# Shaping a minibinder against ribosomal RNA methyltransferase H

The target, ribosomal RNA large subunit methyltransferase H from Gammaproteobacteria: MILNHYGIEQKVIKLNLIYIKNSKTKYIKEFENDLITRIKRLIEIKTIPLSHKKKFSSNKELINHEGELFMKELKDIDIFYCFDKEGEKFNSENFSKLIFSQNKTIHLIIGGAFGISADVKTKAKKLISFSDMEFSHEIFRIMLLEQIYRAQCIFTNHPYHQN

The starting binder, 69 residues long: MTKAEKLFEEIKDFSLDEIKEKITGLAAKGEIDAETFFRVMLKLYQYFPYNRKEIMDFFLKLQAKFFPN

Backbone model:
């Protein structure tokens, strides 16, 4: 049993991070694993890599196939969130409120190298952005994991956020 | 010792401003590869628990400029 800073039983938040698997980069994976370990205090995080082995002649066909993979994974899920550069801007406090106000498992979607299909984005509860900067999806995963850790620290009033 | 371990041991006792200047200089000169950069930044992230936000922001900025893919 985990108690928040008010001495009240804290519900463990379940979070699924759904993304397109790419080539393995060992030192990026090490960074991700460190962040995941730091998150597990109040958040039961599950990473769900989606993969395919098909080759496509266009980015549009790739994006559409990745969208089909997401839709299959999300088949029975009513509420999920996508990350998109043009999404609603969130700061760390608003993101913490989003995460810790949930009664259900949180589903977060990261697109592949060329983004997320329109079909997936139109069904998302919200499109989220933290920055106008463009990152590869592996680097974006590191940034997002750190934002999730920061959200946990904000919720527990941990000094990490102050720095 | 790995390249990342050697660099970390060299700079861990510098101020963060000096660390940023040193790593930026190495990246700008092409004297640090992506693997060494990522590993040393993780070591710094672990070593400075009260500056992790600052270190992450620096990592992301430098990665975008010098190691975009």
């Amino acid at each position: 049993m985990i108690l928040n800073h008010y001495g009240i039983e804290q519900k463990v938040i379940k979070l699924n991070l759904i993304y397109i698997k790419n080539s393995k980069t060992k030192y990026i994976k090490e960074f991700e694993n460190d962040l995941i370990t730091r998150i597990k205090r109040l958040i039961e995080i599950k990473t769900i890599p989606l993969s395919h082995k098909k080759k496509f002649s266009s980015n549009k066909e790739l994006i559409n196939h990745e969208g089909e993979l997401f839709m299959k994974e999300l088949k029975d899920i009513d509420i999920f969130y996508c990350f998109d550069k043009e999404g609603e801007k969130f700061n760390s406090e608003n993101f913490s409120k989003l995460i810790f106000s949930q009664n259900k498992t949180i589903h977060l979607i990261i697109g592949g190298a060329f983004g997320i299909s329109a079909d997936v984005k139109t069904k998302a509860k919200k499109l989220i952005s933290f920055s106008d900067m463009e990152f590869s999806h592996e680097i974006f995963r590191i940034m997002l994991l750190e934002q999730i850790y920061r959200a946990q620290c904000i919720f527990t009033n941990h000094p990490y956020h102050q720095n | 010792m790995t390249k990342a371990e050697k660099l970390f041991e060299e700079i861990k006792d510098f101020s963060l401003d000096e660390i940023k200047e040193k790593i930026t200089g190495l990246a700008a000169k092409g004297e640090i590869d992506a693997e060494t950069f990522f590993r040393v930044m993780l070591k710094l992230y672990q070593y400075f628990p009260y500056n992790r936000k600052e270190i992450m922001d620096f990592f992301l900025k430098l990665q975008a400029k010098f190691f975009p893919n």

The site is mostly helical. It combines the target's hydrophobic Tyr27, Phe31, Phe135, Ile139 and Ile142 with its charged Glu30, Asp34, Arg38, Glu146 and Arg150, and the binder meets it mainly with its third and fourth helices. Every structure and binding change described here comes from computation, not observation.

## Around the target's Asp34 and Arg38

What does Gln46Arg do to the starting binder?

It is predicted to be tolerated, with binding about the same. The glutamine's hydrogen bond to the target's Asp34 becomes a salt bridge, but the arginine also sits near the target's positive Arg38. Attraction and repulsion may cancel. The starting design remains the current lead.

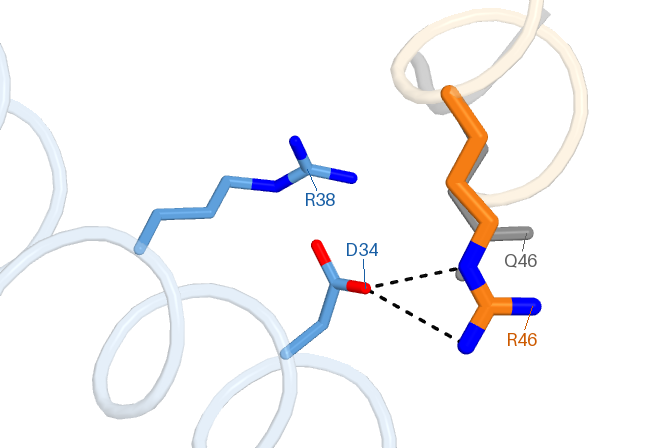
Gln46Arg beside the target's Asp34 and Arg38, with the old side chain gray, the new one orange and target residues blue. Here and below, any dashes link polar atoms that lie close in one sampled model; a bond that most other predictions lack is treated as absent in the text.

How does Arg52Tyr fare?

Predicted binding is weaker. The arginine lies against the target's Tyr160, close to the like charge of Arg38. Tyrosine hydrogen-bonds to Arg38 and touches both Tyr149 and Tyr160. These apparent gains leave the result unexplained, though the binder's Leu60 does lose the target's Met143.

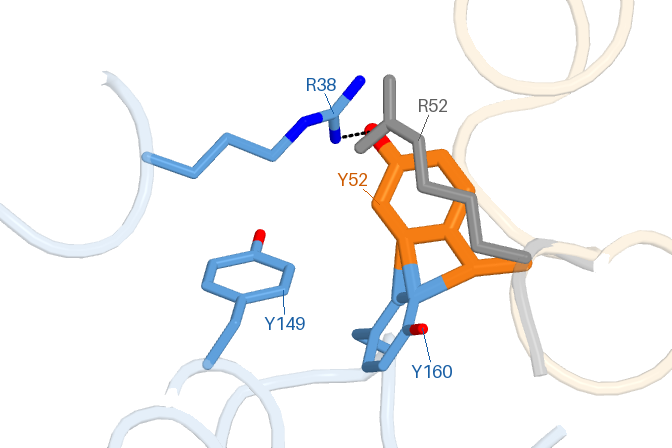
Arg52Tyr with the target's Arg38, Tyr149 and Tyr160.

What happens with Leu42Arg?

The mutation is predicted to be very damaging. Like leucine, arginine rests against the target's Glu30, Phe31 and Asp34, and it adds salt bridges to both acids. Stripping water from a charge beside Phe31 may cost more than those bridges repay.

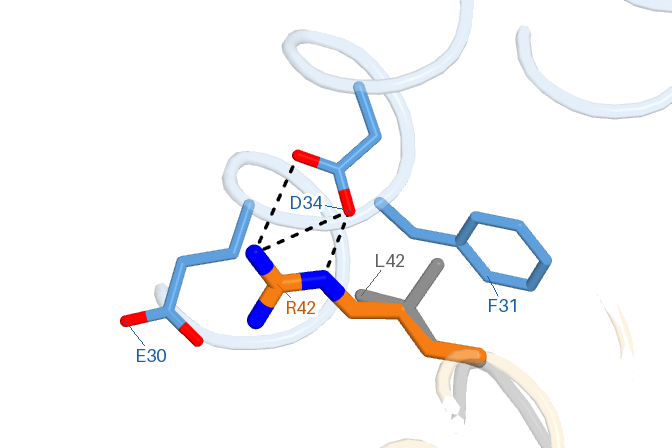
Leu42Arg with the target's Glu30, Phe31 and Asp34.

And Ala34Pro/Leu42Gln?

Predicted binding is far weaker, and the model cannot place this candidate reliably. The binder's Ala34 only grazes the target's Tyr27, but proline could disturb the helix, while glutamine puts a polar group where Leu42 meets the target's Phe31. Either could be responsible.

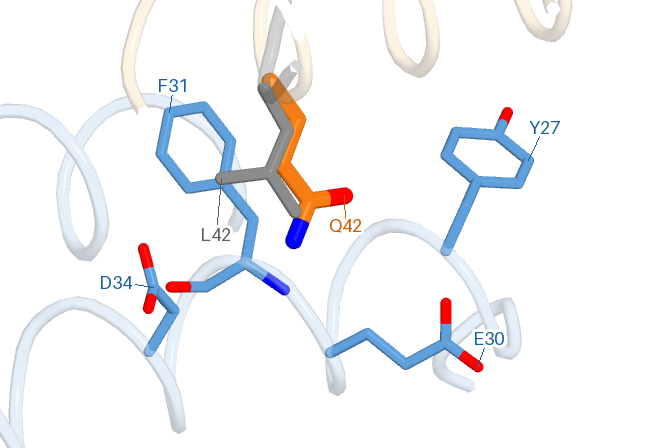
Leu42Gln with the target's Tyr27, Glu30, Phe31 and Asp34.

What comes of Tyr45Phe/Gln63Asp?

The pair is predicted to be severely damaging, leaving the binding mode uncertain. Tyr45 loses the hydroxyl from a ring that lies against the target's Leu35, Arg38 and Glu146. Aspartate brings a charge to where Gln63 touches the target's Ile139. The effects cannot be separated.

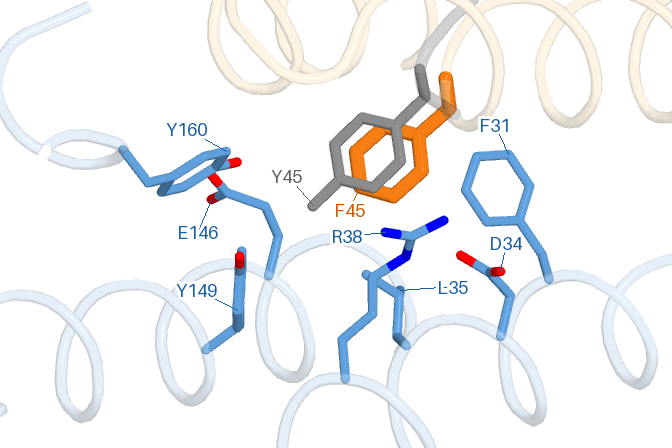
Tyr45Phe amid the target's Phe31, Leu35, Arg38 and Glu146.

## The target's Ile139 and its surroundings

What does Gln63Ile change?

Predicted binding is stronger, and this candidate becomes the current lead. Both side chains touch the target's Ile139, but isoleucine offers only hydrocarbon, which probably suits that neighbor better than an amide does.

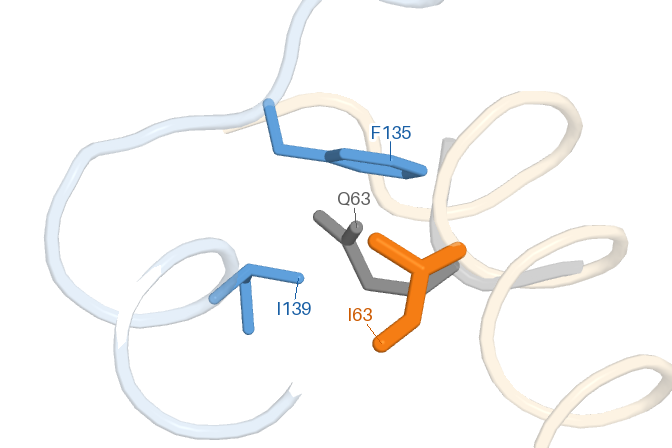
Gln63Ile next to the target's Phe135 and Ile139.

With Ile63 in place, how does Arg39Glu/Leu60Glu do?

Predicted binding is much weaker. Arg39 touches the target's Tyr27 and forms a salt bridge with Glu30, whereas glutamate finds no lasting partner. Leu60 covers the target's Phe135 and Met143; its replacement keeps only Met143 and approaches the negative Glu146. The binder shifts, and both mutations may contribute.

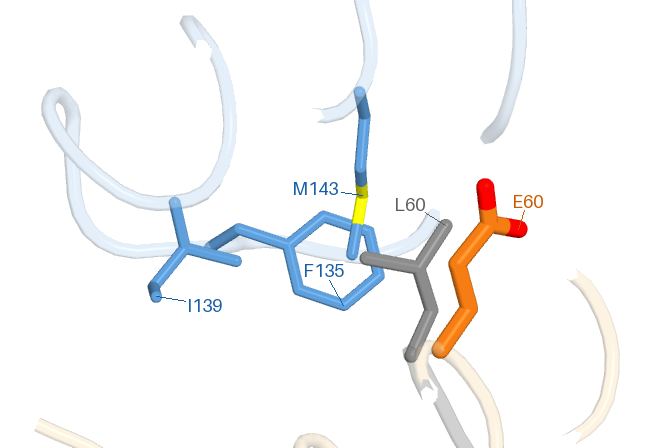
Leu60Glu with the target's Phe135, Ile139 and Met143.

What is the effect of Glu35Ala?

It is predicted to be tolerated, with no clear gain, so the current lead stands. Glutamate lies against the target's Tyr27, while alanine meets Phe135 in a shifted pose. The original contact therefore seems dispensable.

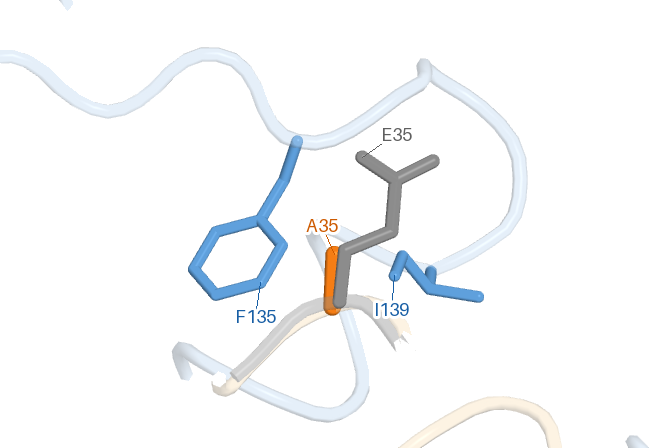
Glu35Ala near the target's Phe135 and Ile139, with the old binder laid onto the new pose.

## Along the binder's third helix

How does Tyr45Arg compare?

It is predicted to be damaging. Arginine keeps the tyrosine's contact with the target's Leu35, reaches Phe31 and forms a salt bridge with Asp34. However, it gives up Glu146 and brings positive charge near Arg38, and the binder's Gln46 loses its hydrogen bond to Asp34. A neutral ring seems better suited to these mixed charges.

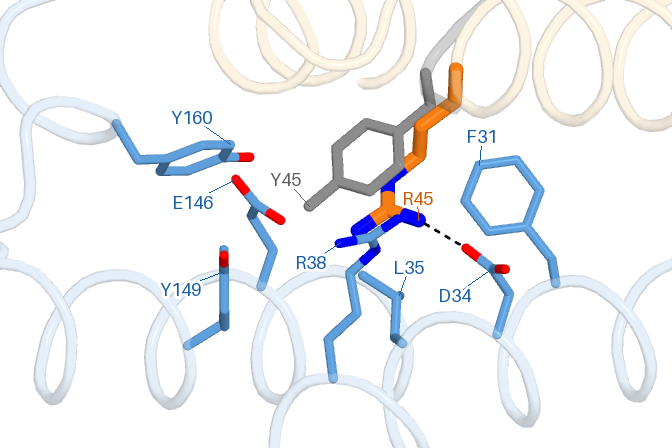
Tyr45Arg among the target's Phe31, Asp34, Leu35, Arg38 and Glu146.

What about Glu35Asp?

Predicted binding is far weaker. Aspartate touches the target's Tyr27 just as glutamate does, so the contacts offer no explanation. Since alanine is tolerated, lost length alone is an unlikely cause. Aspartate's poor helix-forming tendency, or a charge held nearer the backbone, might matter.

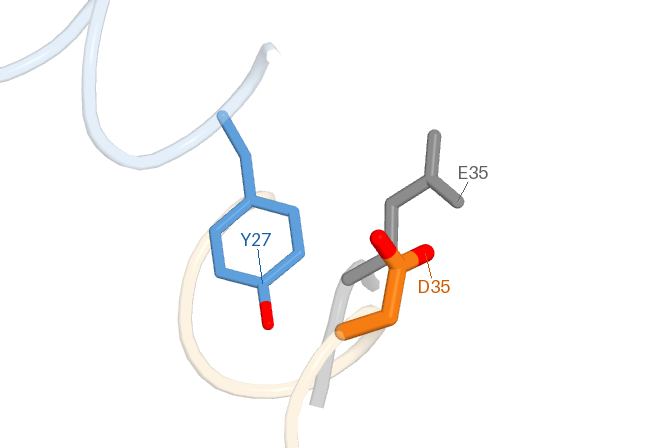
Glu35Asp beside the target's Tyr27.

Where does Gln46Tyr/Glu54Gln lead?

To much weaker predicted binding, with no dependable placement. A bulky ring replaces the glutamine that hydrogen-bonds to the target's Asp34. Glu54 has no regular partner on the target, which makes position 46 the likelier cause, but neither mutation is tested alone.

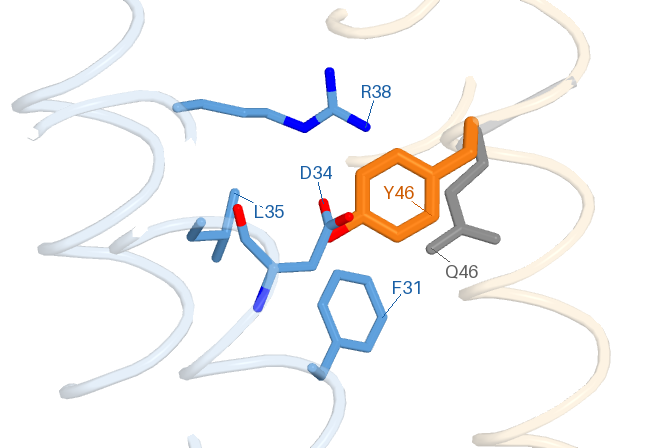
Gln46Tyr with the target's Phe31, Asp34, Leu35 and Arg38, the variant laid onto the earlier design's pose.

What does Phe38Lys do?

It is predicted to be highly damaging, and the model settles on no convincing complex. The binder's phenylalanine nestles among the target's Tyr27, Ile28 and Ile139. A flexible, charged lysine presumably makes a poor substitute in that hydrophobic cluster.

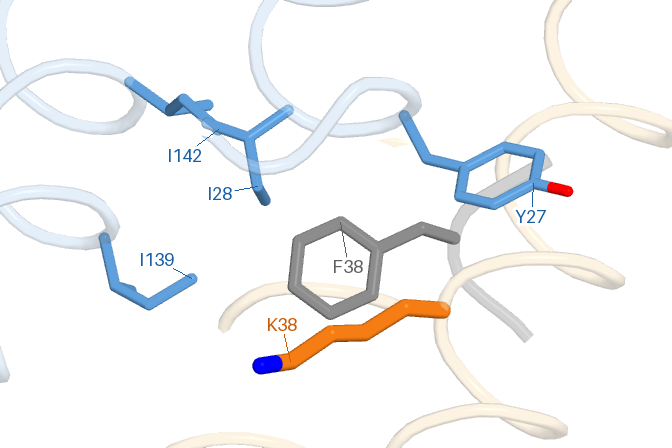
Phe38Lys with the target's Tyr27, Ile28, Ile139 and Ile142.

## The binder's tail and the middle of the site

What follows from Asn69Gln?

The mutation is predicted to be advantageous, and joins Ile63 in the current lead. Asparagine only brushes the target's Ser136. Glutamine, one methylene longer, hydrogen-bonds to that serine and also touches Ile139, so extra reach is the likely benefit.

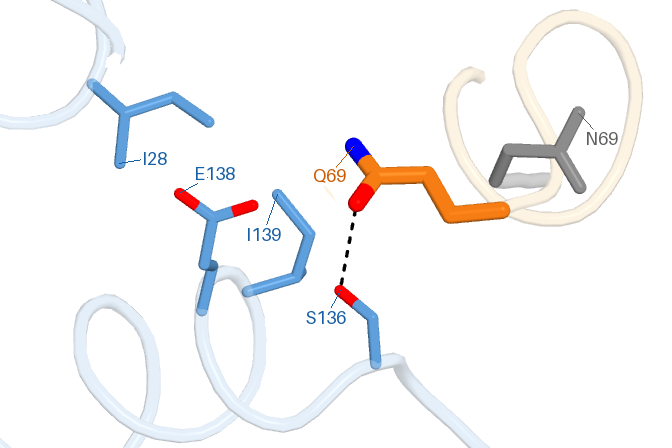
Asn69Gln with the target's Ile28, Ser136, Glu138 and Ile139.

How does Tyr45Glu turn out?

Predicted binding is far weaker, with no trustworthy pose. The ring that meets the target's Leu35, Arg38 and Glu146 gives way to an acid, which Glu146 could repel. Taken with the arginine result, this suggests that neither charge replaces the ring.

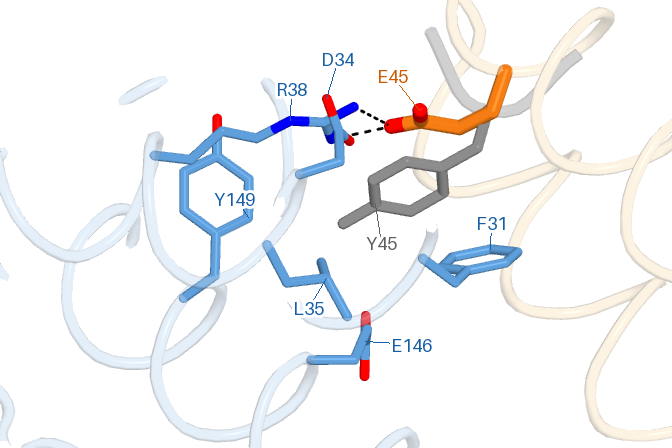
Tyr45Glu among the target's Asp34, Leu35, Arg38 and Glu146.

What does Leu42Phe/Lys53Asn bring?

This candidate is predicted to bind much more weakly. Phenylalanine keeps leucine's contacts with the target's Glu30, Phe31 and Asp34, and asparagine still touches Arg150 without lysine's like charge. Elsewhere, the binder's Gln46, Phe59 and Gln69 lose their respective contacts with the target's Asp34, Phe31 and Ile139. The larger ring may crowd its neighbors, though Lys53Asn could share the blame.

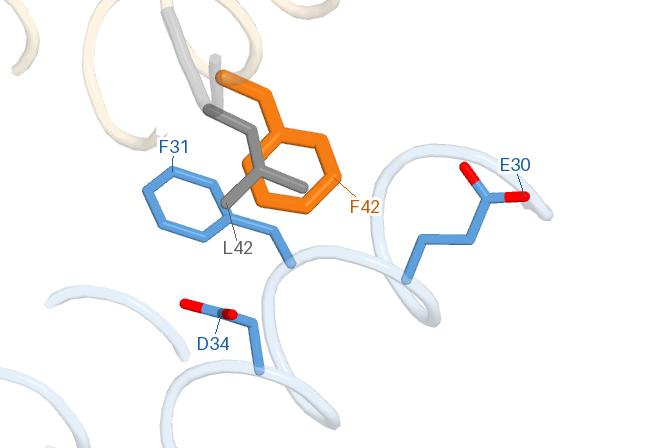
Leu42Phe against the target's Glu30, Phe31 and Asp34.

What is the result of Arg52Met?

It is predicted to be very damaging. In the current lead, Arg52 hydrogen-bonds to the target's Tyr149 despite lying near Arg38. Methionine touches Tyr149 and Tyr160 without that bond, and the binder's Tyr45 trades the target's Glu146 for Phe31. Both uncharged replacements fare worse, so arginine apparently supplies something that outweighs the repulsion.

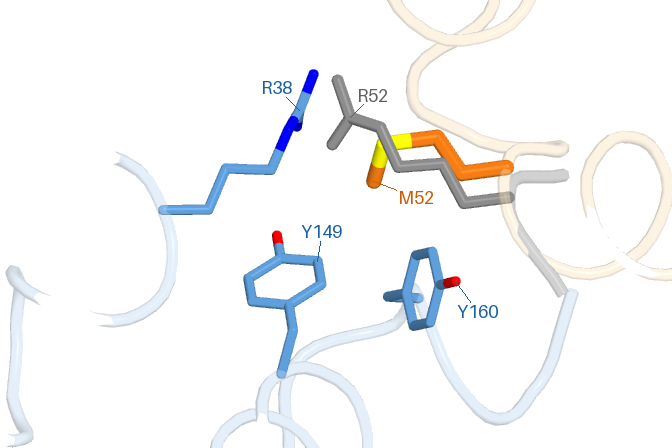
Arg52Met with the target's Arg38, Tyr149 and Tyr160.

And what of Met56Ser?

Predicted binding is much weaker. Methionine spans the target's Phe31, Ile142 and Glu146, whereas serine only hydrogen-bonds to Arg38. The binder moves, and its Tyr45, Arg52 and Gln69 each lose a contact. A small polar residue probably leaves this central space unfilled.

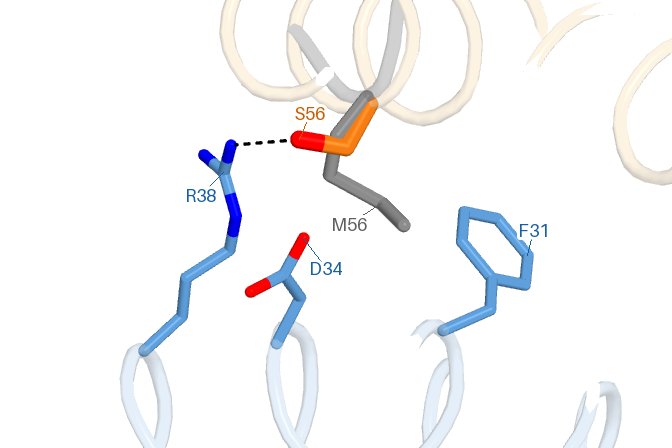
Met56Ser with the target's Phe31, Asp34 and Arg38, the old binder laid onto the new pose.

How does Met56Phe/Lys61Glu perform?

The pair is predicted to be advantageous and becomes the current lead. Phenylalanine retains the target's Phe31, Ile142 and Glu146 and adds Met143. The binder's Tyr45, Tyr50 and Arg52 also gain contacts, with the target's Phe31, Pro159 and Tyr160 respectively. Position 61 makes no consistent contact before or after. Fuller packing is a plausible explanation, but the charge reversal could also contribute.

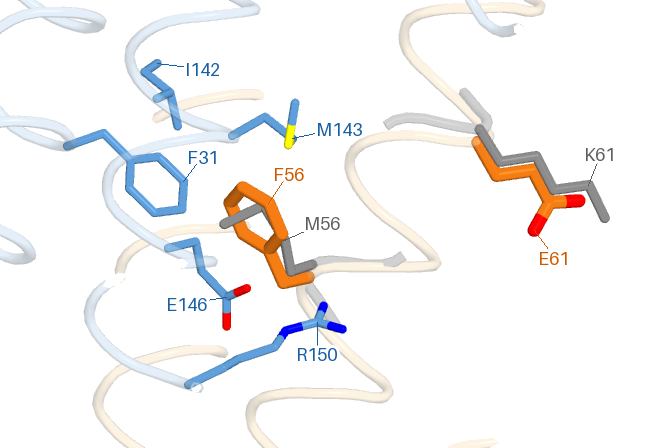
Met56Phe/Lys61Glu with the target's Phe31, Ile142, Met143, Glu146 and Arg150.

## The interface as a whole

The best design overall carries Met56Phe/Lys61Glu/Gln63Ile/Asn69Gln. Its predicted binding is far stronger than the starting binder's, and its interface is modelled with confidence.

Its sequence: MTKAEKLFEEIKDFSLDEIKEKITGLAAKGEIDAETFFRVMLKLYQYFPYNRKEIFDFFLELIAKFFPQ

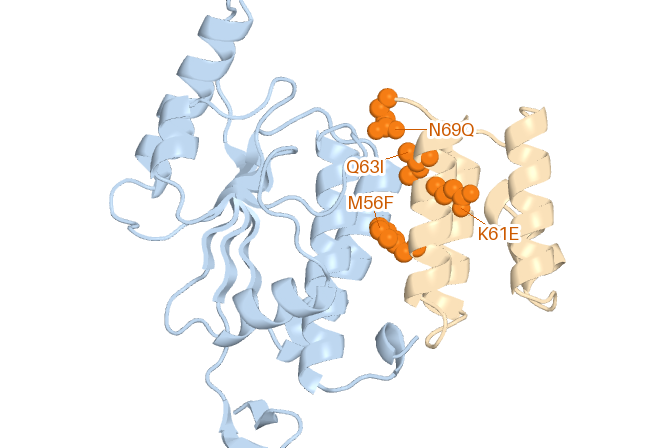
The final complex, target pale blue and binder pale orange, with side chains that differ from the start as orange spheres.

The predictions favor a well-filled hydrophobic center. That means the binder's Phe38 against the target's Tyr27, Ile28 and Ile139, Leu42 against Phe31, and a large nonpolar residue at binder position 56 across the target's Phe31 and Ile142. The binder's Leu60 and Ile63 extend this surface over the target's Met143, Phe135 and Ile139. Tyrosine is preferred at binder position 45, where in the final model it also hydrogen-bonds to the target's Glu146.

Around the edge, the predictions favor polar side chains with enough reach: the binder's Gln69 to the target's Ser136, glutamine or arginine at 46 to Asp34, and Arg52 near Tyr149 and Tyr160. The binder's Arg39 and Asp57 form salt bridges with the target's Glu30 and Arg150, though neither is tested alone.

They disfavor lysine at binder position 38, arginine at 42, either charge at 45, serine at 56, aspartate at 35, and tyrosine or methionine at 52. On this target, a new salt bridge or hydrogen bond is not predicted to make up for putting a charged or small polar residue into the hydrophobic center.